# Tuning a minibinder against an XRE family regulator

The target is a bacterial XRE family transcriptional regulator.

Target sequence: MTDPSSDSELLRGTGNLFADLGLADSSLRQLRAILAAEIIKTLDTERLTVRDAEARTGIAAADFSRIRQVRLDRFTIDRLMRILDRLNRDVRINISVTPRRGSALAA

Starting binder sequence: MDKELIKKLVKRTEKELGVGFEPIPSLENDYMNFKNKEKPAIQFRLTERDGRFALVVFLRINKNDKEVVDVAPDITFDQAFKGIVKFIRKYLNQ

In silico complex, binder last:
Amino acid sequence: MTDPSSDSELLRGTGNLFADLGLADSSLRQLRAILAAEIIKTLDTERLTVRDAEARTGIAAADFSRIRQVRLDRFTIDRLMRILDRLNRDVRINISVTPRRGSALAA
Amino acid sequence: MDKELIKKLVKRTEKELGVGFEPIPSLENDYMNFKNKEKPAIQFRLTERDGRFALVVFLRINKNDKEVVDVAPDITFDQAFKGIVKFIRKYLNQ
């Protein structure tokens, strides 16, 4: 019989930091938020204002302002990935798909 | 953005954890970044609009690079407080 404490630690190693607080969005919305945070990180590390980012990318300063506030309802994953591309960022996505815990066992 | 509300949130977090945070200078006025005084690689970012927050948590890799650990968009004051506390407790105790 597996120790419940052992199961809890394994779940922590695979999950989102905020997921067990109920703060994380669905997987899709969370991926969008992470991509936005990578754009924010790029602006920070390259010390770009939103106007600098617009000059470099051709993407409106208002869009960068919304991204900095994590206001993403107008942004698809595709659009955020294109913004990162224009900021000279290569995005590598590693995907792991597992059955939800407590799913019926497959034969 | 209500900077005083953000400072209040950070102060509550300092009290709960028994640690200090220091603001990191920002290029713009619509967010605030903070680092832990004891482990400066542990950093987080807050924005606020109409009493709602967005939280981004980072680990500094070196002076020119940091890693995004997680994001919580559109959360309450209490949710931001709990998120920061969990982040700090996880990485301060490593």
């Amino acid at each position: 019989m597996t120790d419940p404490s052992s199961d809890s630690e394994l779940l922590r190693g695979t999950g989102n930091l905020f997921a067990d607080l109920g703060l994380a969005d669905s997987s899709l919305r969370q991926l969008r938020a992470i991509l936005a945070a990578e754009i924010i990180k790029t602006l920070d590390t390259e010390r770009l204002t939103v106007r600098d980012a617009e000059a470099r990318t051709g993407i409106a300063a208002a869009d960068f302002s919304r991204i900095r506030q994590v206001r993403l309802d107008r942004f698809t994953i595709d659009r955020l990935m294109r913004i990162l591309d224009r900021l000279n960022r290569d995005v590598r996505i590693n995907i792991s798909v597992t059955p939800r815990r407590g799913s019926a066992l497959a034969a | 953005m209500d900077k005083e509300l953000i400072k209040k949130l950070v102060k509550r977090t300092e009290k709960e954890l028994g640690v200090g945070f220091e603001p990191i200078p920002s290029l713009e006025n619509d967010y605030m970044n903070f680092k832990n005084k004891e482990k400066p690689a542990i950093q987080f970012r807050l924005t606020e609009r109409d009493g709602r927050f967005a939280l981004v948590v980072f680990l500094r890799i070196n002076k020119n690079d940091k890693e995004v650990v997680d994001v919580a968009p559109d959360i309450t004051f209490d949710q931001a407080f709990k998120g920061i506390v969990k982040f700090i407790r996880k990485y301060l105790n490593q």

All structures and outcomes here are computed, not measured, with each effect coming from a comparison of predicted interfaces.

## 1. Position 45

Does tryptophan in place of Arg45, on the binder's third strand, favour or disfavour binding?

Result: It favours predicted binding, and this variant becomes the current lead. Arginine touches the target's Ile40 and hydrogen-bonds to the backbone of its Arg68. Tryptophan keeps the Ile40 contact and also lies against the target's Asp44 and Arg68. The broad ring probably covers this patch better, and it removes a positive charge from beside a target arginine.

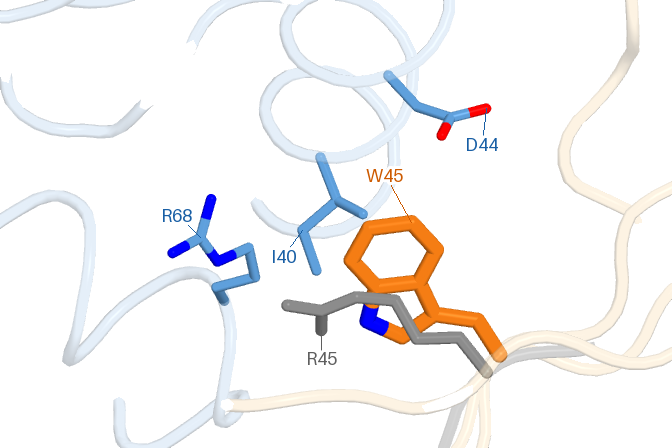
Tryptophan (orange) in place of Arg45 (gray), with the target's Ile40, Asp44 and Arg68 (blue). Each close-up shows one of several predicted models, with close polar atoms joined by dashes; the text follows the consensus of the predictions, so the two can differ.

## 2. Positions 28 and 66

Do lysine in place of Glu28 and tyrosine in place of Lys66 compromise binding?

Result: Yes, predicted binding weakens, so neither is kept. Glu28, in a binder loop, has a salt bridge to the target's Arg68, which lysine cannot form, and its contacts with the target's Thr49 and Val50 also go. On the binder's fifth strand, Tyr66 reduces a salt bridge with the target's Asp44 to a hydrogen bond. Each mutation gives up a charge pair, so either could be responsible.

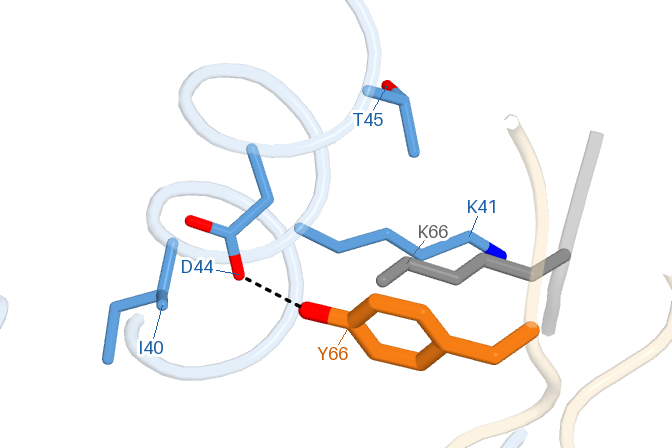
Tyrosine in place of Lys66, with the target's Ile40, Lys41, Asp44 and Thr45.

## 3. Position 74

Tighter or looser binding with glutamate in place of Asp74?

Result: Neither, really, in the prediction, and the lead stands. Neither residue makes steady contact with the target from this spot on the fifth strand, so a slightly longer acid seems to have little to offer.

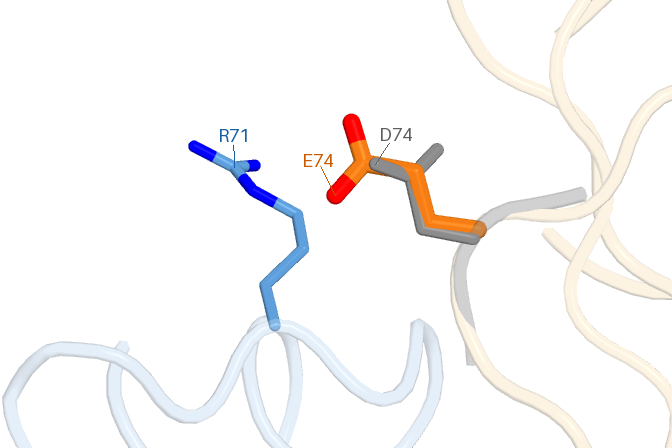
Glutamate in place of Asp74, with the target's Arg71.

## 4. Position 86

Does alanine in place of Lys86, on the binder's second helix, help or hinder binding?

Result: It is predicted to do neither, so lysine stays. The lysine forms a salt bridge with the target's Asp20, while alanine has no steady contact. That bridge apparently adds little, as is common for charge pairs exposed to water.

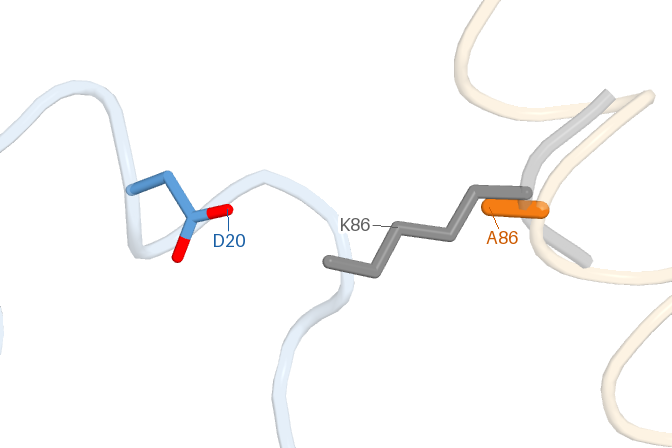
Alanine in place of Lys86, with the target's Asp20.

## 5. Position 73

Does asparagine in place of Pro73, on the fifth strand, compromise binding?

Result: No, it is a predicted improvement and becomes the current lead. Proline simply rests against the target's Val70. Asparagine keeps that contact and hydrogen-bonds to the same residue's backbone, while its own backbone bonds to the target's Arg29. The binder's Thr47 also gains a hydrogen bond to the backbone of the target's Gln69. An amide, able to donate and accept hydrogen bonds, plausibly suits this exposed target backbone better than proline's ring.

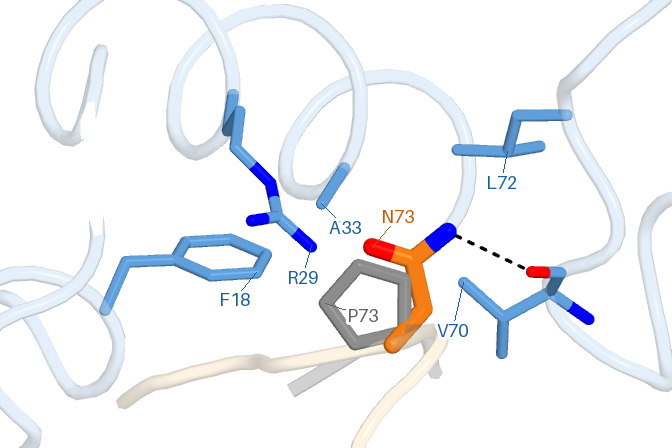
Asparagine in place of Pro73, with the target's Phe18, Arg29, Ala33, Val70 and Leu72.

## 6. Position 91

Tighter or looser with phenylalanine in place of Tyr91, on the second helix?

Result: Modelled binding is about the same, and tyrosine stays. Both rings touch the target's Leu11, and phenylalanine also reaches its Leu10. The contact is nonpolar, so the hydroxyl appears dispensable.

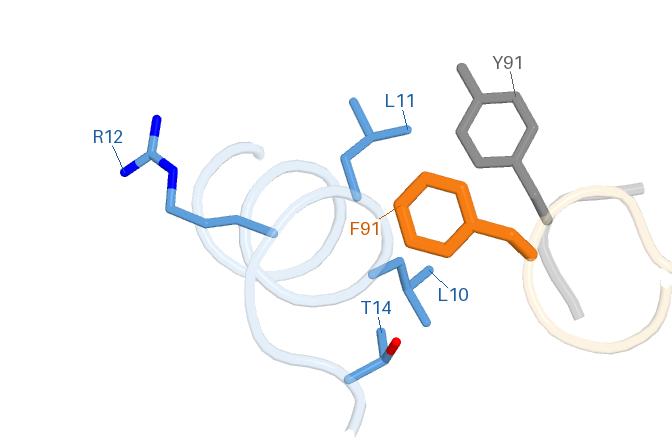
Phenylalanine in place of Tyr91, with the target's Leu10, Leu11, Arg12 and Thr14.

## 7. Positions 55 and 58

Do methionines in place of Leu55 and Phe58, on the binder's fourth strand, favour binding?

Result: They disfavour it in the prediction and are dropped. Leu55 sits against the target's Leu17, which Met55 only grazes. Met58 keeps phenylalanine's contact with the target's Lys41, but the binder's Thr47 loses its bond to the target's Gln69. Flexible methionines may hold this surface less firmly than the originals, though the two effects cannot be separated.

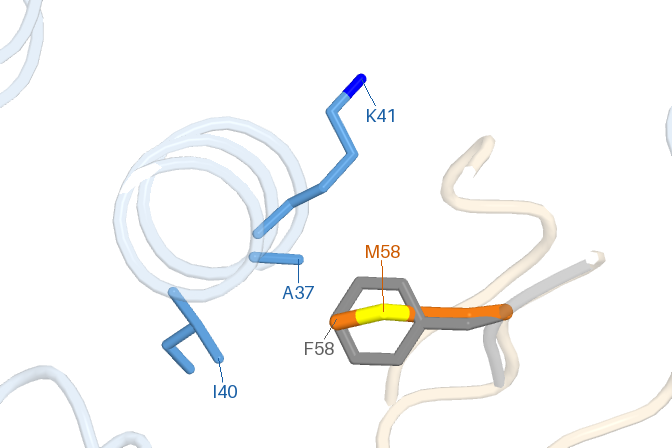
Methionine in place of Phe58, with the target's Ala37, Ile40 and Lys41.

## 8. Position 73

Does serine in place of Asn73 compromise binding?

Result: Yes, it is expected to, and asparagine stays. Serine still touches the target's Val70, but the hydrogen bonds to that residue and to the target's Arg29 vanish, as does the one from the binder's Thr47. Being polar, or merely replacing proline, seems insufficient here. Asparagine's longer reach probably matters.

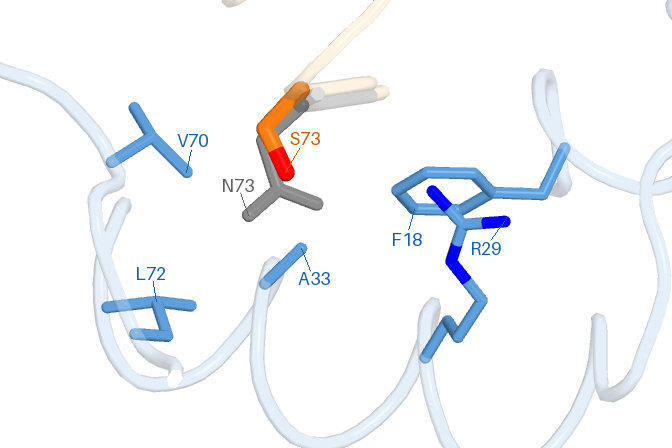
Serine in place of Asn73, with the target's Phe18, Arg29, Ala33, Val70 and Leu72.

## 9. Positions 86 and 90

Tighter or looser with methionine in place of Lys86 and arginine in place of Lys90?

Result: Tighter, by prediction, and both join the current lead. On the second helix, Met86 trades a hydrogen bond to the backbone of the target's Asp20 for close contact with the target's Asp20 and Leu21. Lys90 has no steady partner, whereas Arg90 forms a salt bridge with that aspartate, touches the target's Thr14 and hydrogen-bonds to its backbone. The pair seems to divide the work on this target loop, with methionine covering nonpolar surface and arginine meeting polar groups. Neither is tested alone, so the credit is shared.

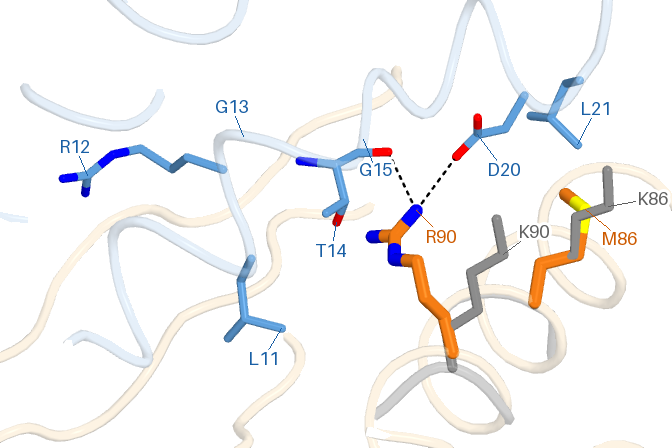
Arginine in place of Lys90 and methionine in place of Lys86, with target residues including Thr14, Asp20 and Leu21.

## 10. Positions 73 and 90

Do tryptophan in place of Asn73 and histidine in place of Arg90 favour or disfavour binding?

Result: They strongly disfavour predicted binding, and the lead stands. Trp73 touches the target's Phe18, Arg32, Ala33, Val70 and Leu72, but lacks asparagine's hydrogen bonds. His90 abandons the target's Thr14 and Asp20 and rests against its Arg12. Extra surface contact does not appear to repay the lost polar links, though either mutation could dominate.

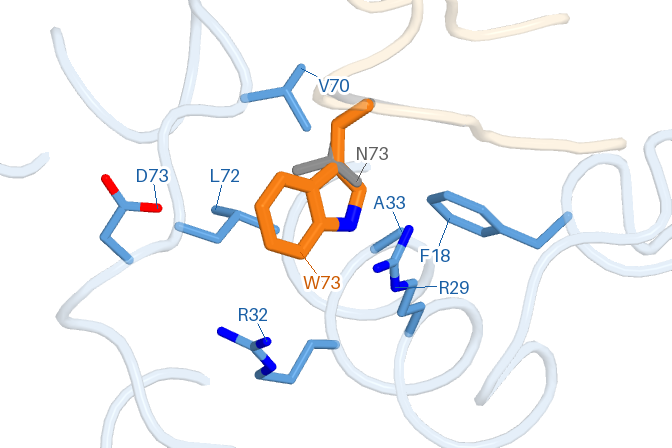
Tryptophan in place of Asn73, with target residues including Phe18, Arg32, Ala33, Val70 and Leu72.

## 11. Position 79

Does methionine in place of Gln79, on the second helix, compromise binding?

Result: No, it matches the lead in the prediction, and glutamine stays. Methionine extends the contact from the target's Leu21 to its Leu23 as well. Meanwhile, the binder's Asn73 loses its backbone bond to the target's Arg29. The changes may cancel, or both may be minor.

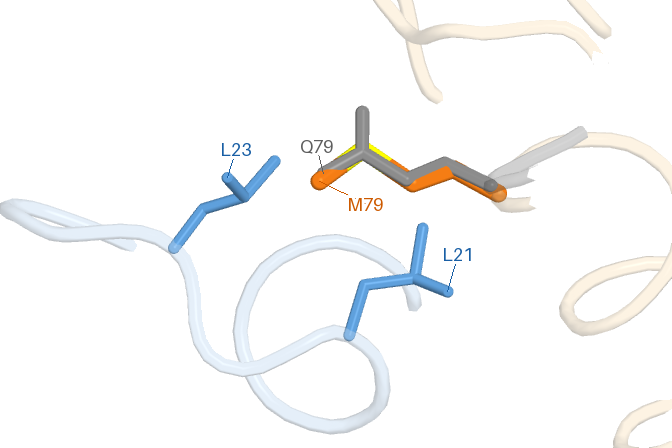
Methionine in place of Gln79, with the target's Leu21 and Leu23.

## 12. Positions 67 and 90

Tighter or looser with tryptophan in place of Glu67 and serine in place of Arg90?

Result: Much looser in the model, so both are discarded. Glu67, on the fifth strand, forms a salt bridge with the target's Arg12, while tryptophan finds no steady partner. Ser90 only brushes that arginine and loses the links to the target's Thr14 and Asp20. The binder's Trp45 and Thr47 also lose hydrogen bonds to the target backbone. A second steep drop without Arg90 suggests it matters, but again another mutation comes with it.

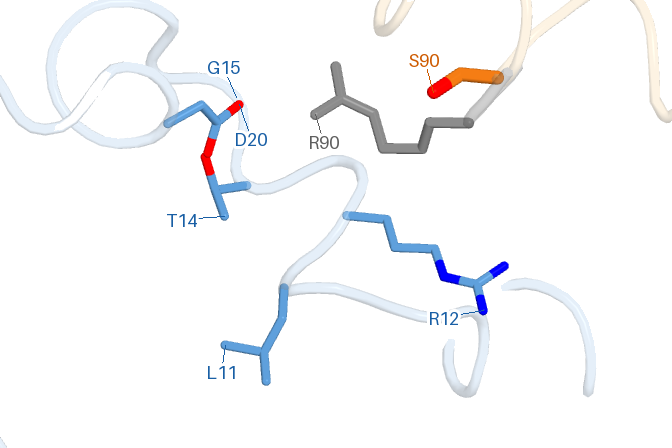
Serine in place of Arg90, with the target's Leu11, Arg12, Thr14, Gly15 and Asp20.

## 13. Positions 27 and 94

Do serine in place of Leu27 and arginine in place of Gln94 help or hinder binding?

Result: Predicted binding hardly moves, and neither is kept. Leu27, in a loop, touches the target's Arg47, and the binder's terminal Gln94 skims the target's Leu10 and Thr14. Neither replacement makes steady contact, which suggests both positions are peripheral.

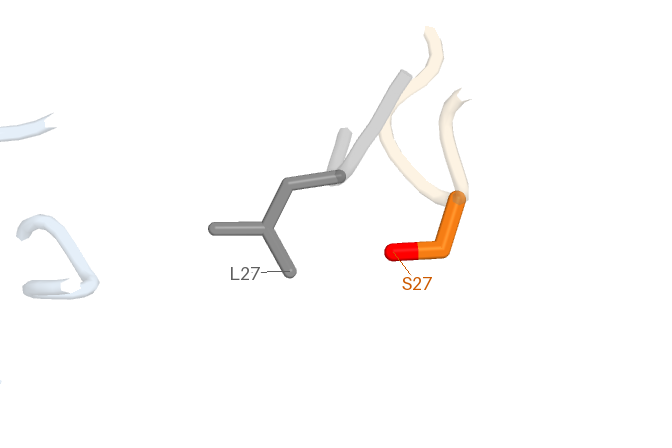
Serine in place of Leu27, with the old binder laid onto the new pose and no target residue close enough to draw.

## 14. Positions 75 and 94

Do valine in place of Ile75 and arginine in place of Gln94 compromise binding?

Result: No, the prediction is level with the lead, which stays. Ile75, on the fifth strand, sits against the target's Leu21, while the shorter valine only grazes the target's Leu21 and Leu23. Arg94 again finds no steady partner. A snug fit at position 75 seems optional.

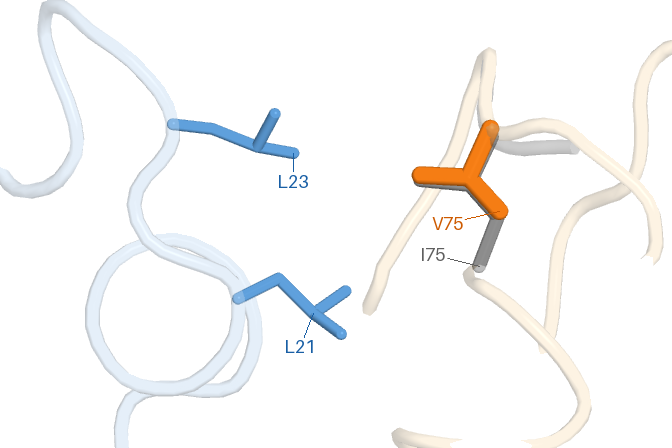
Valine in place of Ile75, with the target's Leu21 and Leu23.

## 15. Position 91

Tighter or looser with valine in place of Tyr91?

Result: Neither, as computed, so tyrosine remains. Valine still reaches the target's Leu11. Taken with the phenylalanine variant, this suggests that a nonpolar contact here needs no aromatic ring.

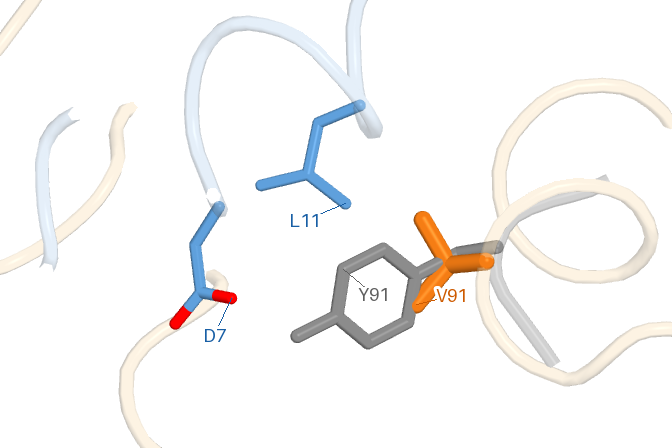
Valine in place of Tyr91, with the target's Asp7 and Leu11.

## 16. Position 74

Does glutamate in place of Asp74 favour binding in the current lead?

Result: It makes no real predicted difference and is not kept. Both acids now lie at the fringe of the target's Arg29, but even the longer one forms no salt bridge with it.

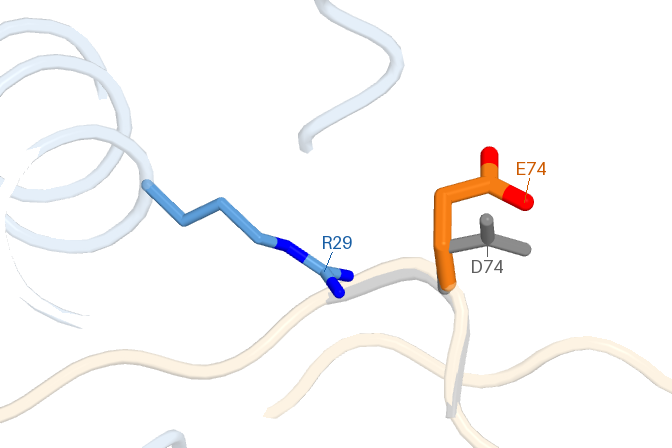
Glutamate in place of Asp74, with the target's Arg29.

## 17. Positions 68 and 87

Do glutamine in place of Val68 and tryptophan in place of Phe87 compromise binding?

Result: Yes, severely in the prediction, and both are dropped. Val68, on the fifth strand, nestles against Ala37, Glu38 and Lys41 of a target helix. Glutamine keeps the alanine contact and hydrogen-bonds to the glutamate, but loses the lysine. On the binder's second helix, Phe87 touches the target's Leu11, whereas tryptophan only skims the target's Leu17. The binder's Tyr91 also loses that Leu11 contact. Larger side chains may disturb a close nonpolar fit, though the blame cannot be divided.

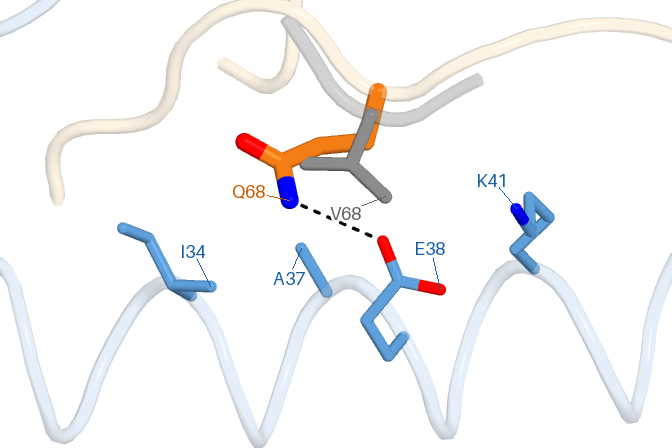
Glutamine in place of Val68, with the target's Ile34, Ala37, Glu38 and Lys41.

## The final design

The best design comes from variant 9 and carries Trp45, Asn73, Met86 and Arg90. Its predicted binding is far better than the starting binder's, and its interface is modelled with confidence.

Final sequence: MDKELIKKLVKRTEKELGVGFEPIPSLENDYMNFKNKEKPAIQFWLTERDGRFALVVFLRINKNDKEVVDVANDITFDQAFKGIVMFIRRYLNQ

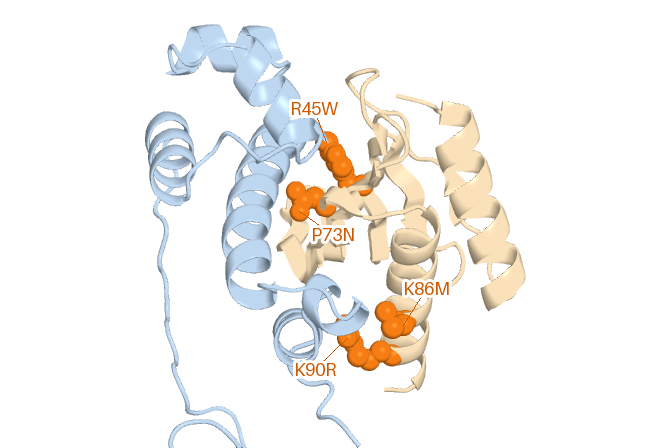
The final complex, with the target in pale blue, the binder in pale orange and the side chains that differ from the start as orange spheres.

## What this target wants

The predictions favor a broad aromatic at binder position 45, against the target's Ile40, Asp44 and Arg68, and an asparagine at 73 that reaches the backbone of the target's Val70. They also favor methionine at 86 together with arginine at 90, engaging the target's Thr14, Asp20 and Leu21.

On evidence from paired mutations only, they favor keeping the binder's nonpolar Leu55, Phe58, Val68 and Phe87. The same goes for its charged Glu28, Lys66 and Glu67, which face the target's Arg68, Asp44 and Arg12 respectively. Binder positions 27, 74, 75, 79, 91 and 94 tolerate the substitutions tried.

The changes to avoid, as modelled, are shortening Asn73 to serine and combinations that remove Arg90, break several charge pairs or enlarge the side chains at 68 and 87. Touching more of the target is not enough by itself to improve predicted binding.